Nanobody variants against a bacterial thiamine diphosphokinase

The target is a bacterial thiamine diphosphokinase, the enzyme that converts thiamine to thiamine diphosphate. The site is a largely helical surface, bordered by strands and loops, where charged side chains lie among leucines and aromatic rings.

Target sequence: MSNVDGIKKQYKFLKNALIVCNGNPPPKDLLYQLWEKTTYHVAADGGANILAKNKYMPDAVVGDFDSLTSKTRDKMPNSKFLHIPEQDTNDADKAVRHCLELGFKEIHLLSADGGRQDQFLSGLEILFKYSEYARLISWTQIERMEFINRNWKEKIKPGTILSILPIFGAAEGIVTKGLKYELNNQNLIPGKIPSGVSNLVVSNHVSVNIKKGKLLLLVQHEAL

The binder is a 123-residue nanobody with this starting sequence: EVQLLESGGGEVQPGGSLRLSCAASGFTFSDYAMSWYRQAPGKQREWVSVISSLGIIVYAESVKGRFTISRDNAKNTLYLQMSSLRAEDTAVYYCVRGFLSAVSENLEPKLYWGQGTLVTVKP

Predicted complex (target, then binder):
């Protein structure tokens, strides 16, 4: 019998980061749950204002700081303020790159969606761009989102709404289990039927196997 | 060609100290996060610490408060100051360069590993 608890804790600690972006303020319970689940906390520029308002202090604040208030800086004396002068990417992208640089393999993004649709679409591009290097999960008020490839499996409560969408390209050879509307070696193609929208979990375990391509997975979360 | 050469390993008594060094060449050192990993005999490699290109430091819980990672960008050198050493710290220690440049959108395909340096903490 070997004790691997220390090794598991080290891998979990290394794997878990939270980035709070400057989009829609999160439900307080969701912010608390993600904060407690993660071991490294980052604000993407104005996301620090959200954290300051909710009395959280991140480990780092990343960006060009054009949305950051002086009051927020004053509330974060122990946070590292990382000005990244690169001008070609937004602050959420910079924050993701920062976490990837540190070796995190699971990165949660919160408030990466706003009332503005361009911010939402930019957030999807970030999830897609970096999905080969880490598991990136974005949380909104009602859903979590991530890109999946190859084989994905998760325990999900029956009755949960789940979508799989071919947002940035076709996904081929898809086989699903545990959904009301199964796919059996079928393709999902941008702009074509079937759409993959608003499926329903009917089993305690859901799986999606993909021969080629990536799908955007959206899962309605229960913590509203 | 990326090269990472560790040094400073050796034998030490419990409670003792060692300083590991890693001389880096073949890339712009200041643009990359640098890490230490270790592998005890018969165990999986485990992450010890990372220092980002911007100087942000994270430690494994097992070494926090005892080990200090640092870098000298002018000398292209990564350091690990180890103190309060314990028998379970006995391992080969590896210098590792991250796959992500802070100044380039290009993503490198792999981590780059040094050859390792042995640290033995006597029972």
């Amino acid at each position: 019998m070997s004790n691997v608890d220390g090794i598991k804790k080290q891998y979990k600690f290394l794997k878990n980061a939270l980035i709070v972006c400057n989009g829609n303020p999160p439900p307080k319970d969701l912010l608390y749950q993600l904060w407690e689940k993660t071991t490294y906390h980052v604000a993407a520029d104005g996301g620090a204002n959200i954290l300051a308002k909710n009395k959280y202090m991140p480990d780092a604040v990343v960006g060009d700081f054009d949305s950051l208030t002086s009051k927020t800086r004053d509330k974060m004396p122990n946070s590292k303020f990382l000005h990244i002068p690169e001008q070609d990417t937004n602050d959420a992208d910079k924050a993701v790159r920062h976490c990837l640089e540190l070796g995190f393999k699971e990165i949660h993004l919160l408030s990466a969606d706003g009332g503005r649709q361009d911010q939402f679409l930019s957030g999807l591009e970030i999830l897609f761009k970096y999905s080969e290097y880490a598991r990136l999960i974005s949380w909104t008020q009602i859903e979590r989102m991530e890109f999946i490839n190859r084989n994905w499996k998760e325990k999900i409560k029956p009755g949960t709404i789940l979508s799989i969408l071919p947002i940035f390209g076709a996904a081929e050879g898809i086989v699903t289990k545990g959904l009301k509307y199964e796919l059996n070696n079928q393709n999902l193609i941008p702009g074509k039927i079937p759409s993959g929208v608003s499926n329903l979990v009917v089993s305690n375990h859901v799986s999606v196997n993909i021969k080629k391509g990536k799908l955007l997975l959206l899962v309605q979360h229960e913590a509203l | 060609e990326v090269q990472l050469l560790e040094s400073g390993g050796g034998e030490v008594q419990p409670g003792g100290s060692l300083r590991l060094s890693c001389a880096a060449s073949g890339f712009t050192f200041s643009d990359y996060a640098m890490s230490w990993y270790r592998q005890a005999p018969g165990k999986q490699r485990e992450w010890v610490s990372v220092i980002s290109s911007l100087g942000i430091i994270v430690y494994a819980e097992s070494v926090k408060g005892r080990f200090t990672i640092s870098r000298d960008n002018a000398k292209n050198t990564l350091y690990l100051q180890m103190s309060s050493l314990r028998a379970e710290d006995t391992a080969v220690y590896y210098c590792v360069r991250g796959f992500l440049s802070a100044v380039s959108e290009n993503l490198e395909p792999k981590l780059y590993w040094g050859q390792g340096t042995l640290v033995t903490v006597k029972p």

Every structure and binding outcome here comes from computation rather than experiment. Residues are numbered sequentially along each chain, not by an antibody scheme.

In the starting model, the binder's CDR2 loop lies against target Leu82, Glu101 and Leu102, while CDR3 reaches target Arg97, Leu100 and Tyr133. Each mutant is made from the best design so far, the current lead, and compared with it.

Would swapping the starting design for the Ser53Tyr and Leu100Glu mutant improve binding? No, it is a predicted setback. In the lead, CDR2 Ser53 hydrogen-bonds to target Glu101, and CDR3 Leu100 rests against the target's own Leu100 and Glu101. The mutant cannot be placed reliably. Losing the small hydroxyl side chain or bringing an acid near Glu101 could each be responsible.

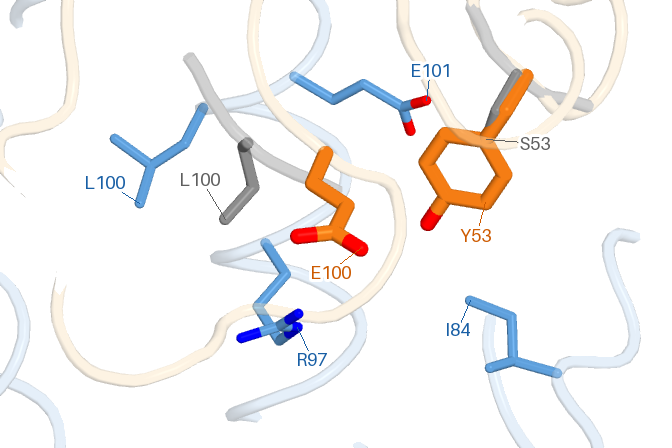
Ser53Tyr and Leu100Glu overlaid on the earlier pose, with old side chains gray, new ones orange, and target Ile84, Arg97, Leu100 and Glu101 blue. These views use one predicted model apiece and draw its polar contacts as dashes; some don't hold up in repeat predictions, and the text doesn't count them.

Do Ser52Arg and Val58Tyr make the binder stick better? No, predicted binding is worse. These CDR2 positions originally touch target Glu101 and Leu102, respectively, and the mutant has no dependable pose. Arginine might complement the glutamate's charge yet be too long for the space, though this pair cannot separate the two effects.

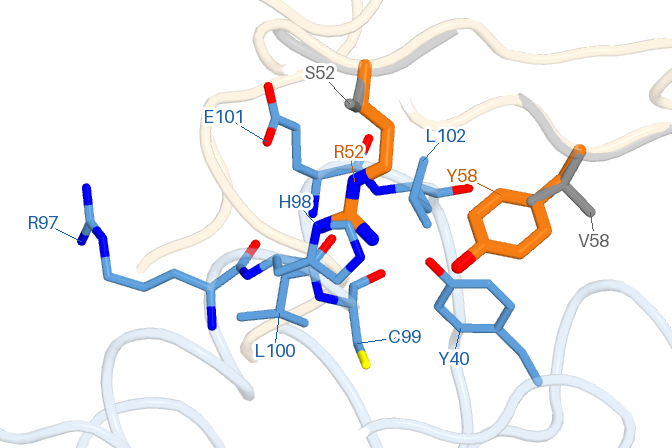
Ser52Arg and Val58Tyr overlaid on the earlier pose, near target Tyr40, His98, Glu101 and Leu102.

Would the Tyr32Ile mutant outcompete the current lead? No, it is expected to lose. Binder Tyr32, in CDR1, has no consistent target contact, and the mutant's placement is uncertain, so contacts do not explain the result. The ring may help support the binding loops.

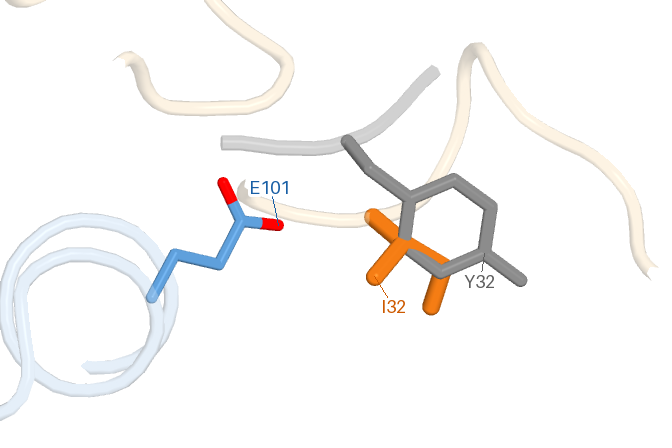
Tyr32Ile, shown with target Glu101.

Would trading the lead for the Leu100Ile mutant help? Yes, it is a large predicted improvement, and becomes the current lead. Leucine at this CDR3 position touches target Leu100 and Glu101, while isoleucine also reaches Arg97 and Tyr130. The pose shifts, and binder Ala102 gains backbone hydrogen bonds to target Arg97 and Glu101, along with packing against Arg97. The two side chains are equal in size, so branching closer to the backbone probably seats the loop better.

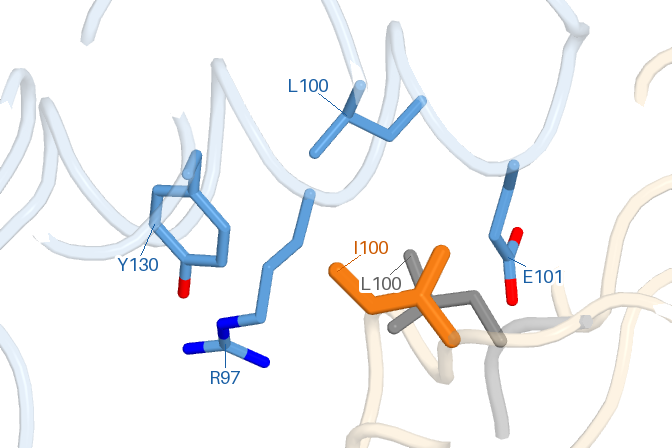
Leu100Ile among target Arg97, Leu100, Glu101 and Tyr130.

Does the binder hold more tightly with Ser53Gly and Ser101Thr? No, computed binding is far worse. Gly53 gives up serine's hydrogen bonds to target Glu101 and only grazes it, and binder Ala102 loses its packing there too. In CDR3, Thr101 keeps the backbone bond to target Arg97. The contacts point toward the missing serine at 53, although neither mutation is tested alone.

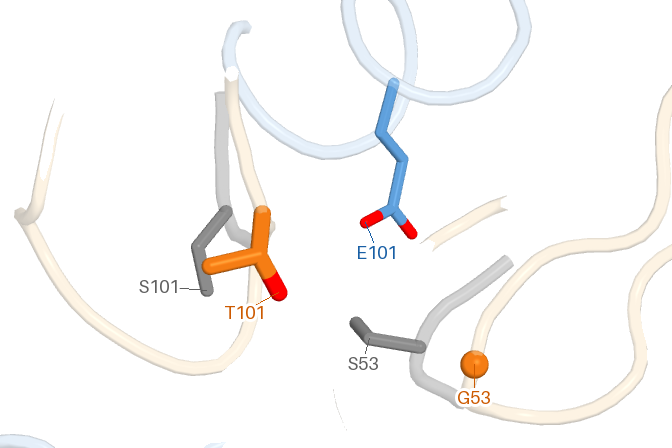
Ser53Gly and Ser101Thr, shown with target Glu101.

Would a mutant carrying Val58Asp and Leu107Thr beat the lead? No, it is predicted to lose badly. Binder Val58 lightly brushes target Leu14 and Leu102, and CDR3 Leu107 lies against target Tyr133. No trustworthy arrangement emerges for the mutant. Both mutations put polar groups by hydrophobic surfaces, which probably offer little compensation for shedding water.

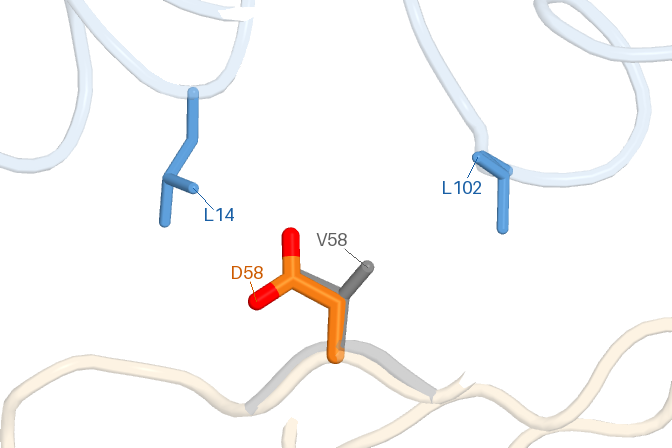
Val58Asp overlaid on the earlier pose, beside target Leu14 and Leu102.

Would switching to Leu54Asp with Ala102Ser be an upgrade? No, the model shows a major setback. CDR2 Leu54 covers target Leu82 and Ile84, whereas aspartate ends up near the like charge of target Glu101. Ser102 retains only a faint touch on Glu101, without alanine's backbone bonds. The pose shifts, and binder Ile100 and Glu105 leave target Tyr130 and Thr89, respectively. Lost packing and new repulsion plausibly contribute, even though Glu105 also moves away from the target's acidic Asp88.

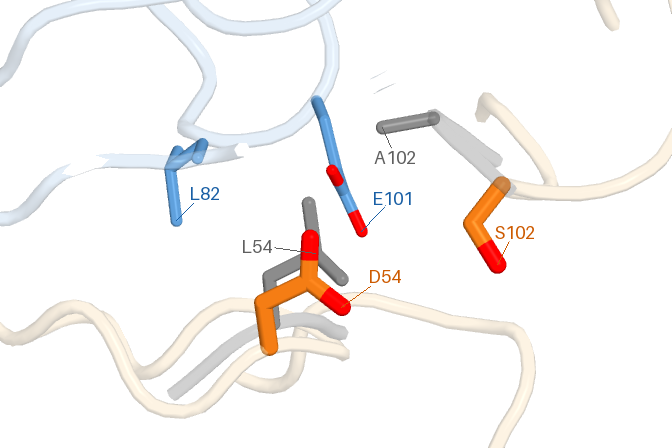
Leu54Asp and Ala102Ser near target Leu82 and Glu101, with the old binder overlaid on the new pose.

Do Ala33Arg and Ser101Tyr strengthen binding? No, they are predicted to weaken it greatly. CDR1 Ala33 sits against target Glu101, and binder Ser101 makes a backbone hydrogen bond to target Arg97. The mutant cannot be positioned with confidence. Both replacements are much bulkier, so crowding may outweigh any attraction between arginine and glutamate.

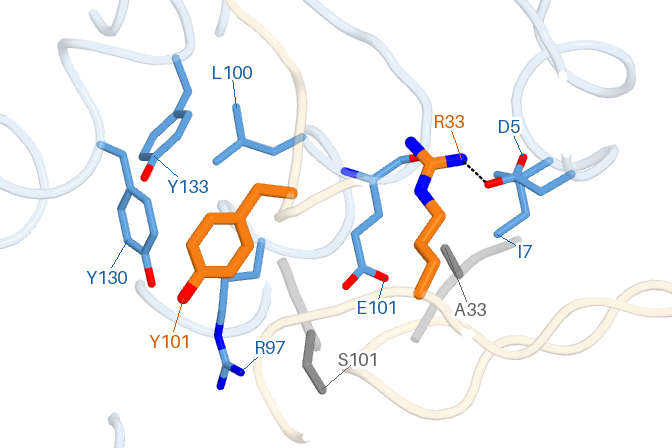
Ala33Arg and Ser101Tyr, with target residues including Arg97, Glu101, Tyr130 and Tyr133.

Would the Ala102Phe mutant win against the lead? No, it is expected to fall behind. Like alanine, the CDR3 phenylalanine touches target Arg97, His98 and Glu101. It adds Ile84, and binder Glu105 gains a salt bridge to Arg97. However, the backbone bond from position 102 to Glu101 disappears, as do those from binder Ser101 and Ser104 to Arg97, and Ile100 loses target Tyr130. The ring seems to gain its contacts at the expense of the loop's fit.

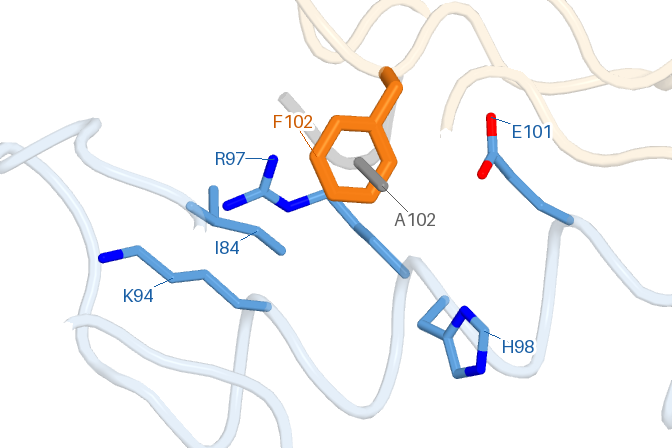
Ala102Phe among target Ile84, Lys94, Arg97, His98 and Glu101.

Would replacing the lead with the Ser52Asn mutant pay off? No, it is a computed step backward. Binder Ser52 only skims target Glu101 and Leu102, while asparagine presses against both and hydrogen-bonds to His98 and Glu101. These added contacts do not explain the loss. Burying a larger polar group may cost more than its bonds return.

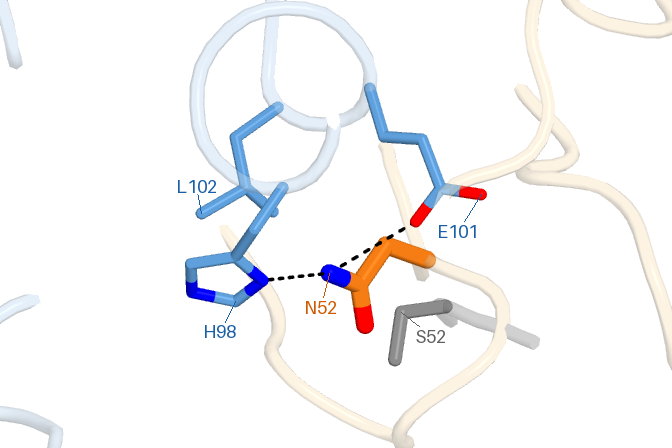
Ser52Asn beside target His98, Glu101 and Leu102.

Does Pro109Glu make the binder stick better? Yes, predicted binding improves, and the mutation is carried forward. The CDR3 proline scarcely meets target Tyr133, and glutamate makes a similarly faint contact with target Val4. Elsewhere, binder Val58 settles against target Leu14. The local contacts explain little, but removing proline's backbone constraint may let the loop adjust.

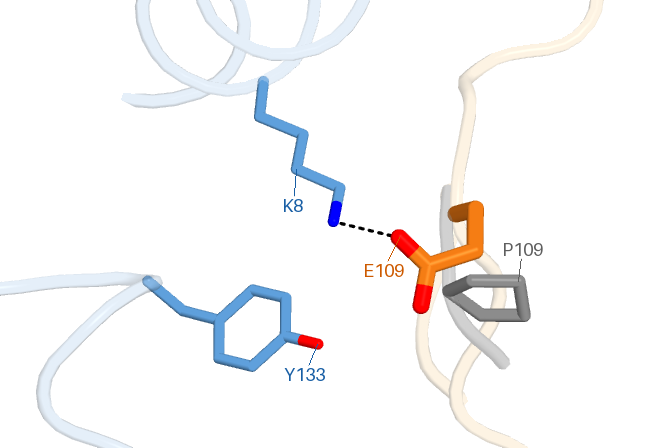
Pro109Glu, shown with target Lys8 and Tyr133.

Would the Ser52Asn and Asn106Asp mutant outcompete this lead? No, it is predicted to lose by a wide margin. Binder Ser52 now rests on target Glu101, while CDR3 Asn106 has no steady partner. The mutant finds no reliable pose. Ser52Asn is unfavorable alone in the previous lead and probably contributes, but the new acid's share is unclear.

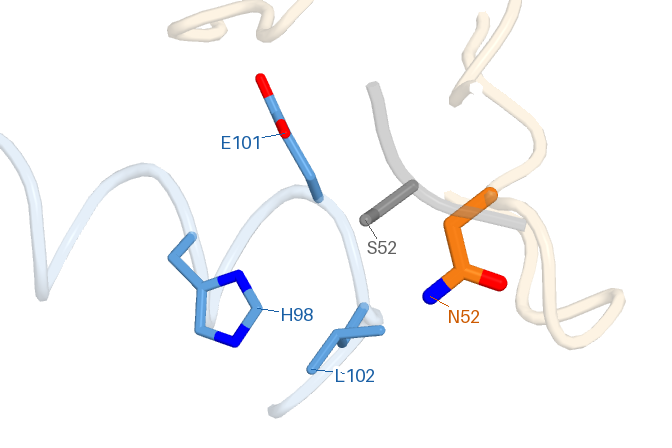
The Ser52Asn mutation of this pair, with target His98, Glu101 and Leu102.

Would moving to the Val58Ile mutant improve matters? No, it is a lateral change in the predictions, and the lead stays. Valine touches target Leu14, whereas isoleucine touches Leu102 and Phe104. This looks like an even exchange within one hydrophobic patch.

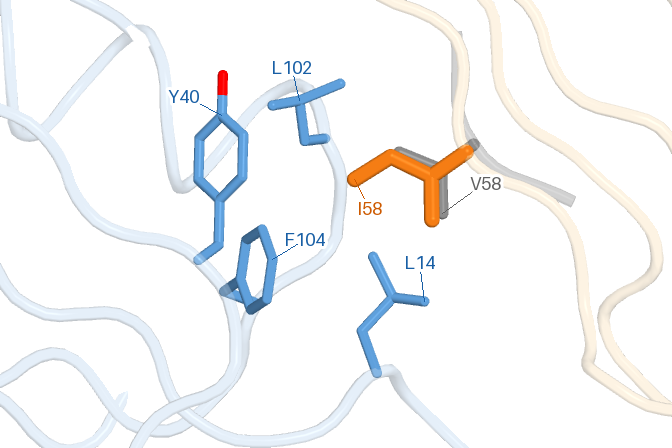
Val58Ile among target Leu14, Tyr40, Leu102 and Phe104.

Do Ile56Phe and Ile100Leu give a firmer grip? No, modelled binding is much weaker. In CDR2, Phe56 keeps target Lys80, His98 and Leu102 but trades Leu82 for Tyr40. Leucine at binder position 100 retains only target Leu100, losing Arg97, Glu101 and Tyr130. The pose shifts, and binder Ala102 loses its hold on target His98 and Glu101. The earlier single mutation at 100 suggests that this reversal is costly, leaving the effect of Phe56 unresolved.

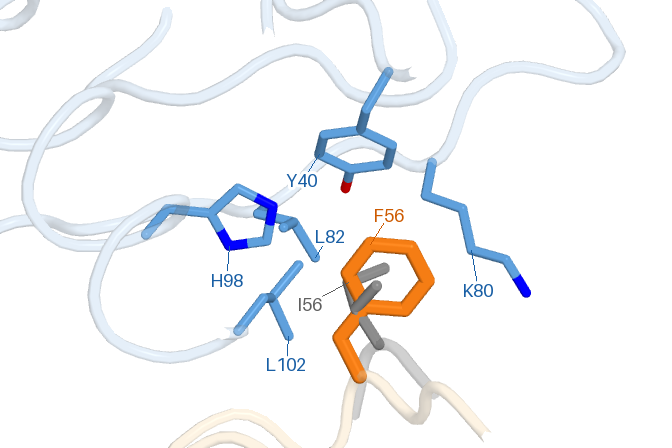
Ile56Phe among target Tyr40, Lys80, Leu82, His98 and Leu102.

Would Val58Lys with Ser104His prevail over the lead? No, the mutant is expected to lose. Valine's packing against target Leu14 gives way to glancing contacts between lysine and Leu14, Leu102 and Phe104. In CDR3, His104 preserves serine's backbone bond to target Arg97. A charge facing the hydrophobic patch is a plausible cause, though histidine may contribute.

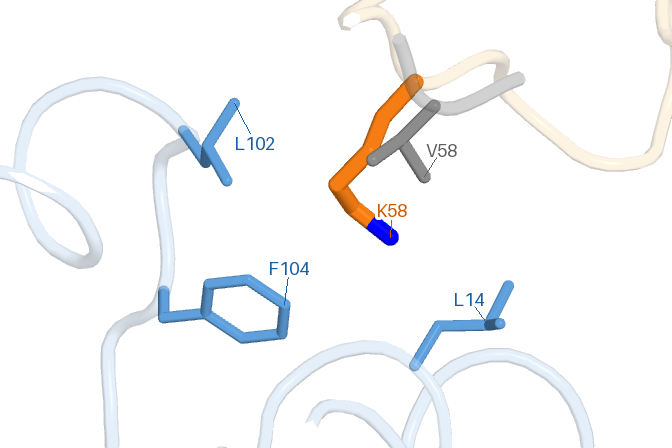
Val58Lys beside target Leu14, Leu102 and Phe104.

Would exchanging the lead for the Val58Tyr and Leu107Ile mutant help? Yes, it is a predicted improvement, and both mutations are kept. Where valine meets target Leu14, Tyr58 spans Leu14, Tyr40, Leu102 and Phe104. Ile107 keeps target Tyr133 and adds Tyr130. Binder Phe99 also gains target Ile7, and framework Trp113 gains target Gln10. Fuller hydrophobic coverage probably helps, but neither mutation can take sole credit. The result also suggests that Ser52Arg is the liability in the earlier pairing with Val58Tyr, although the backgrounds differ.

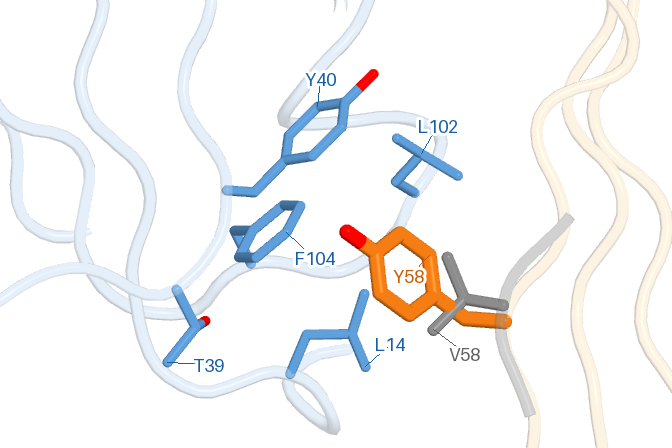
Val58Tyr among target Leu14, Thr39, Tyr40, Leu102 and Phe104.

Does Tyr32Arg improve the binder's hold? No, predicted binding is far worse. Binder Tyr32 only just reaches target Glu101, and the arginine mutant has no settled placement. So slight a contact cannot explain the loss. As with isoleucine here, removing the ring may disturb the binder's own loops.

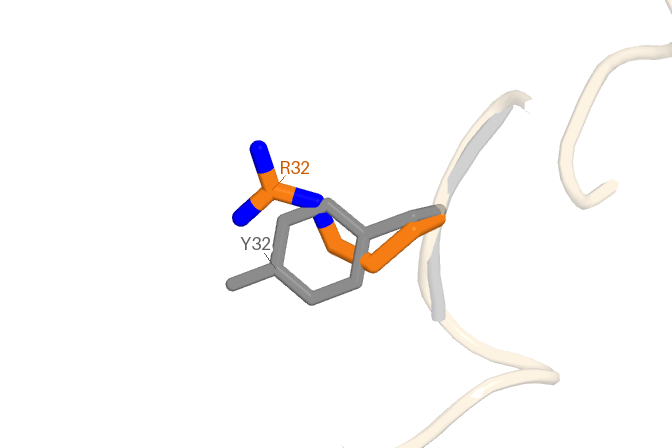
Tyr32Arg overlaid on the earlier pose, with no target residue near enough to draw.

The best design overall carries Val58Tyr, Leu100Ile, Leu107Ile and Pro109Glu. It is predicted to bind far better than the start, and its interface is modelled with confidence.

Final sequence: EVQLLESGGGEVQPGGSLRLSCAASGFTFSDYAMSWYRQAPGKQREWVSVISSLGIIYYAESVKGRFTISRDNAKNTLYLQMSSLRAEDTAVYYCVRGFISAVSENIEEKLYWGQGTLVTVKP

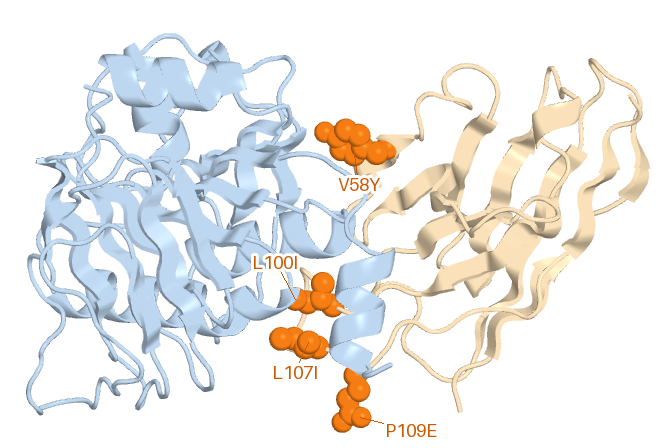
The whole final complex, with the target pale blue, the binder pale orange, and side chains that differ from the start as orange spheres.

What does this target want from a binder? Around target Arg97 and Glu101, the predictions favor small residues and a close backbone fit. Binder Ala33 and Ser52 lie against Glu101, Ser53 hydrogen-bonds to it, and Ser101, Ala102 and Ser104 make backbone bonds to Arg97. Isoleucine is strongly preferred to leucine at binder position 100.

Around that polar center, the predictions favor hydrophobic side chains: Leu54 and Ile56 over target Leu82 and its neighbors, Tyr58 across the patch containing target Leu14 and Phe104, and Phe99 and Ile107 against target Tyr133. Framework Tyr37 and Trp47 add contact with target Phe13. Binder Tyr32 and Glu109 are favored despite little direct side-chain contact.

The predictions discourage enlarging binder positions 52 and 102 or replacing Tyr32. With less certainty, because the mutations come in pairs, they also discourage charges at 33, 54, 58 and 100 and the loss of Ser53. Extra contacts alone do not guarantee better predicted binding, especially when they displace backbone hydrogen bonds.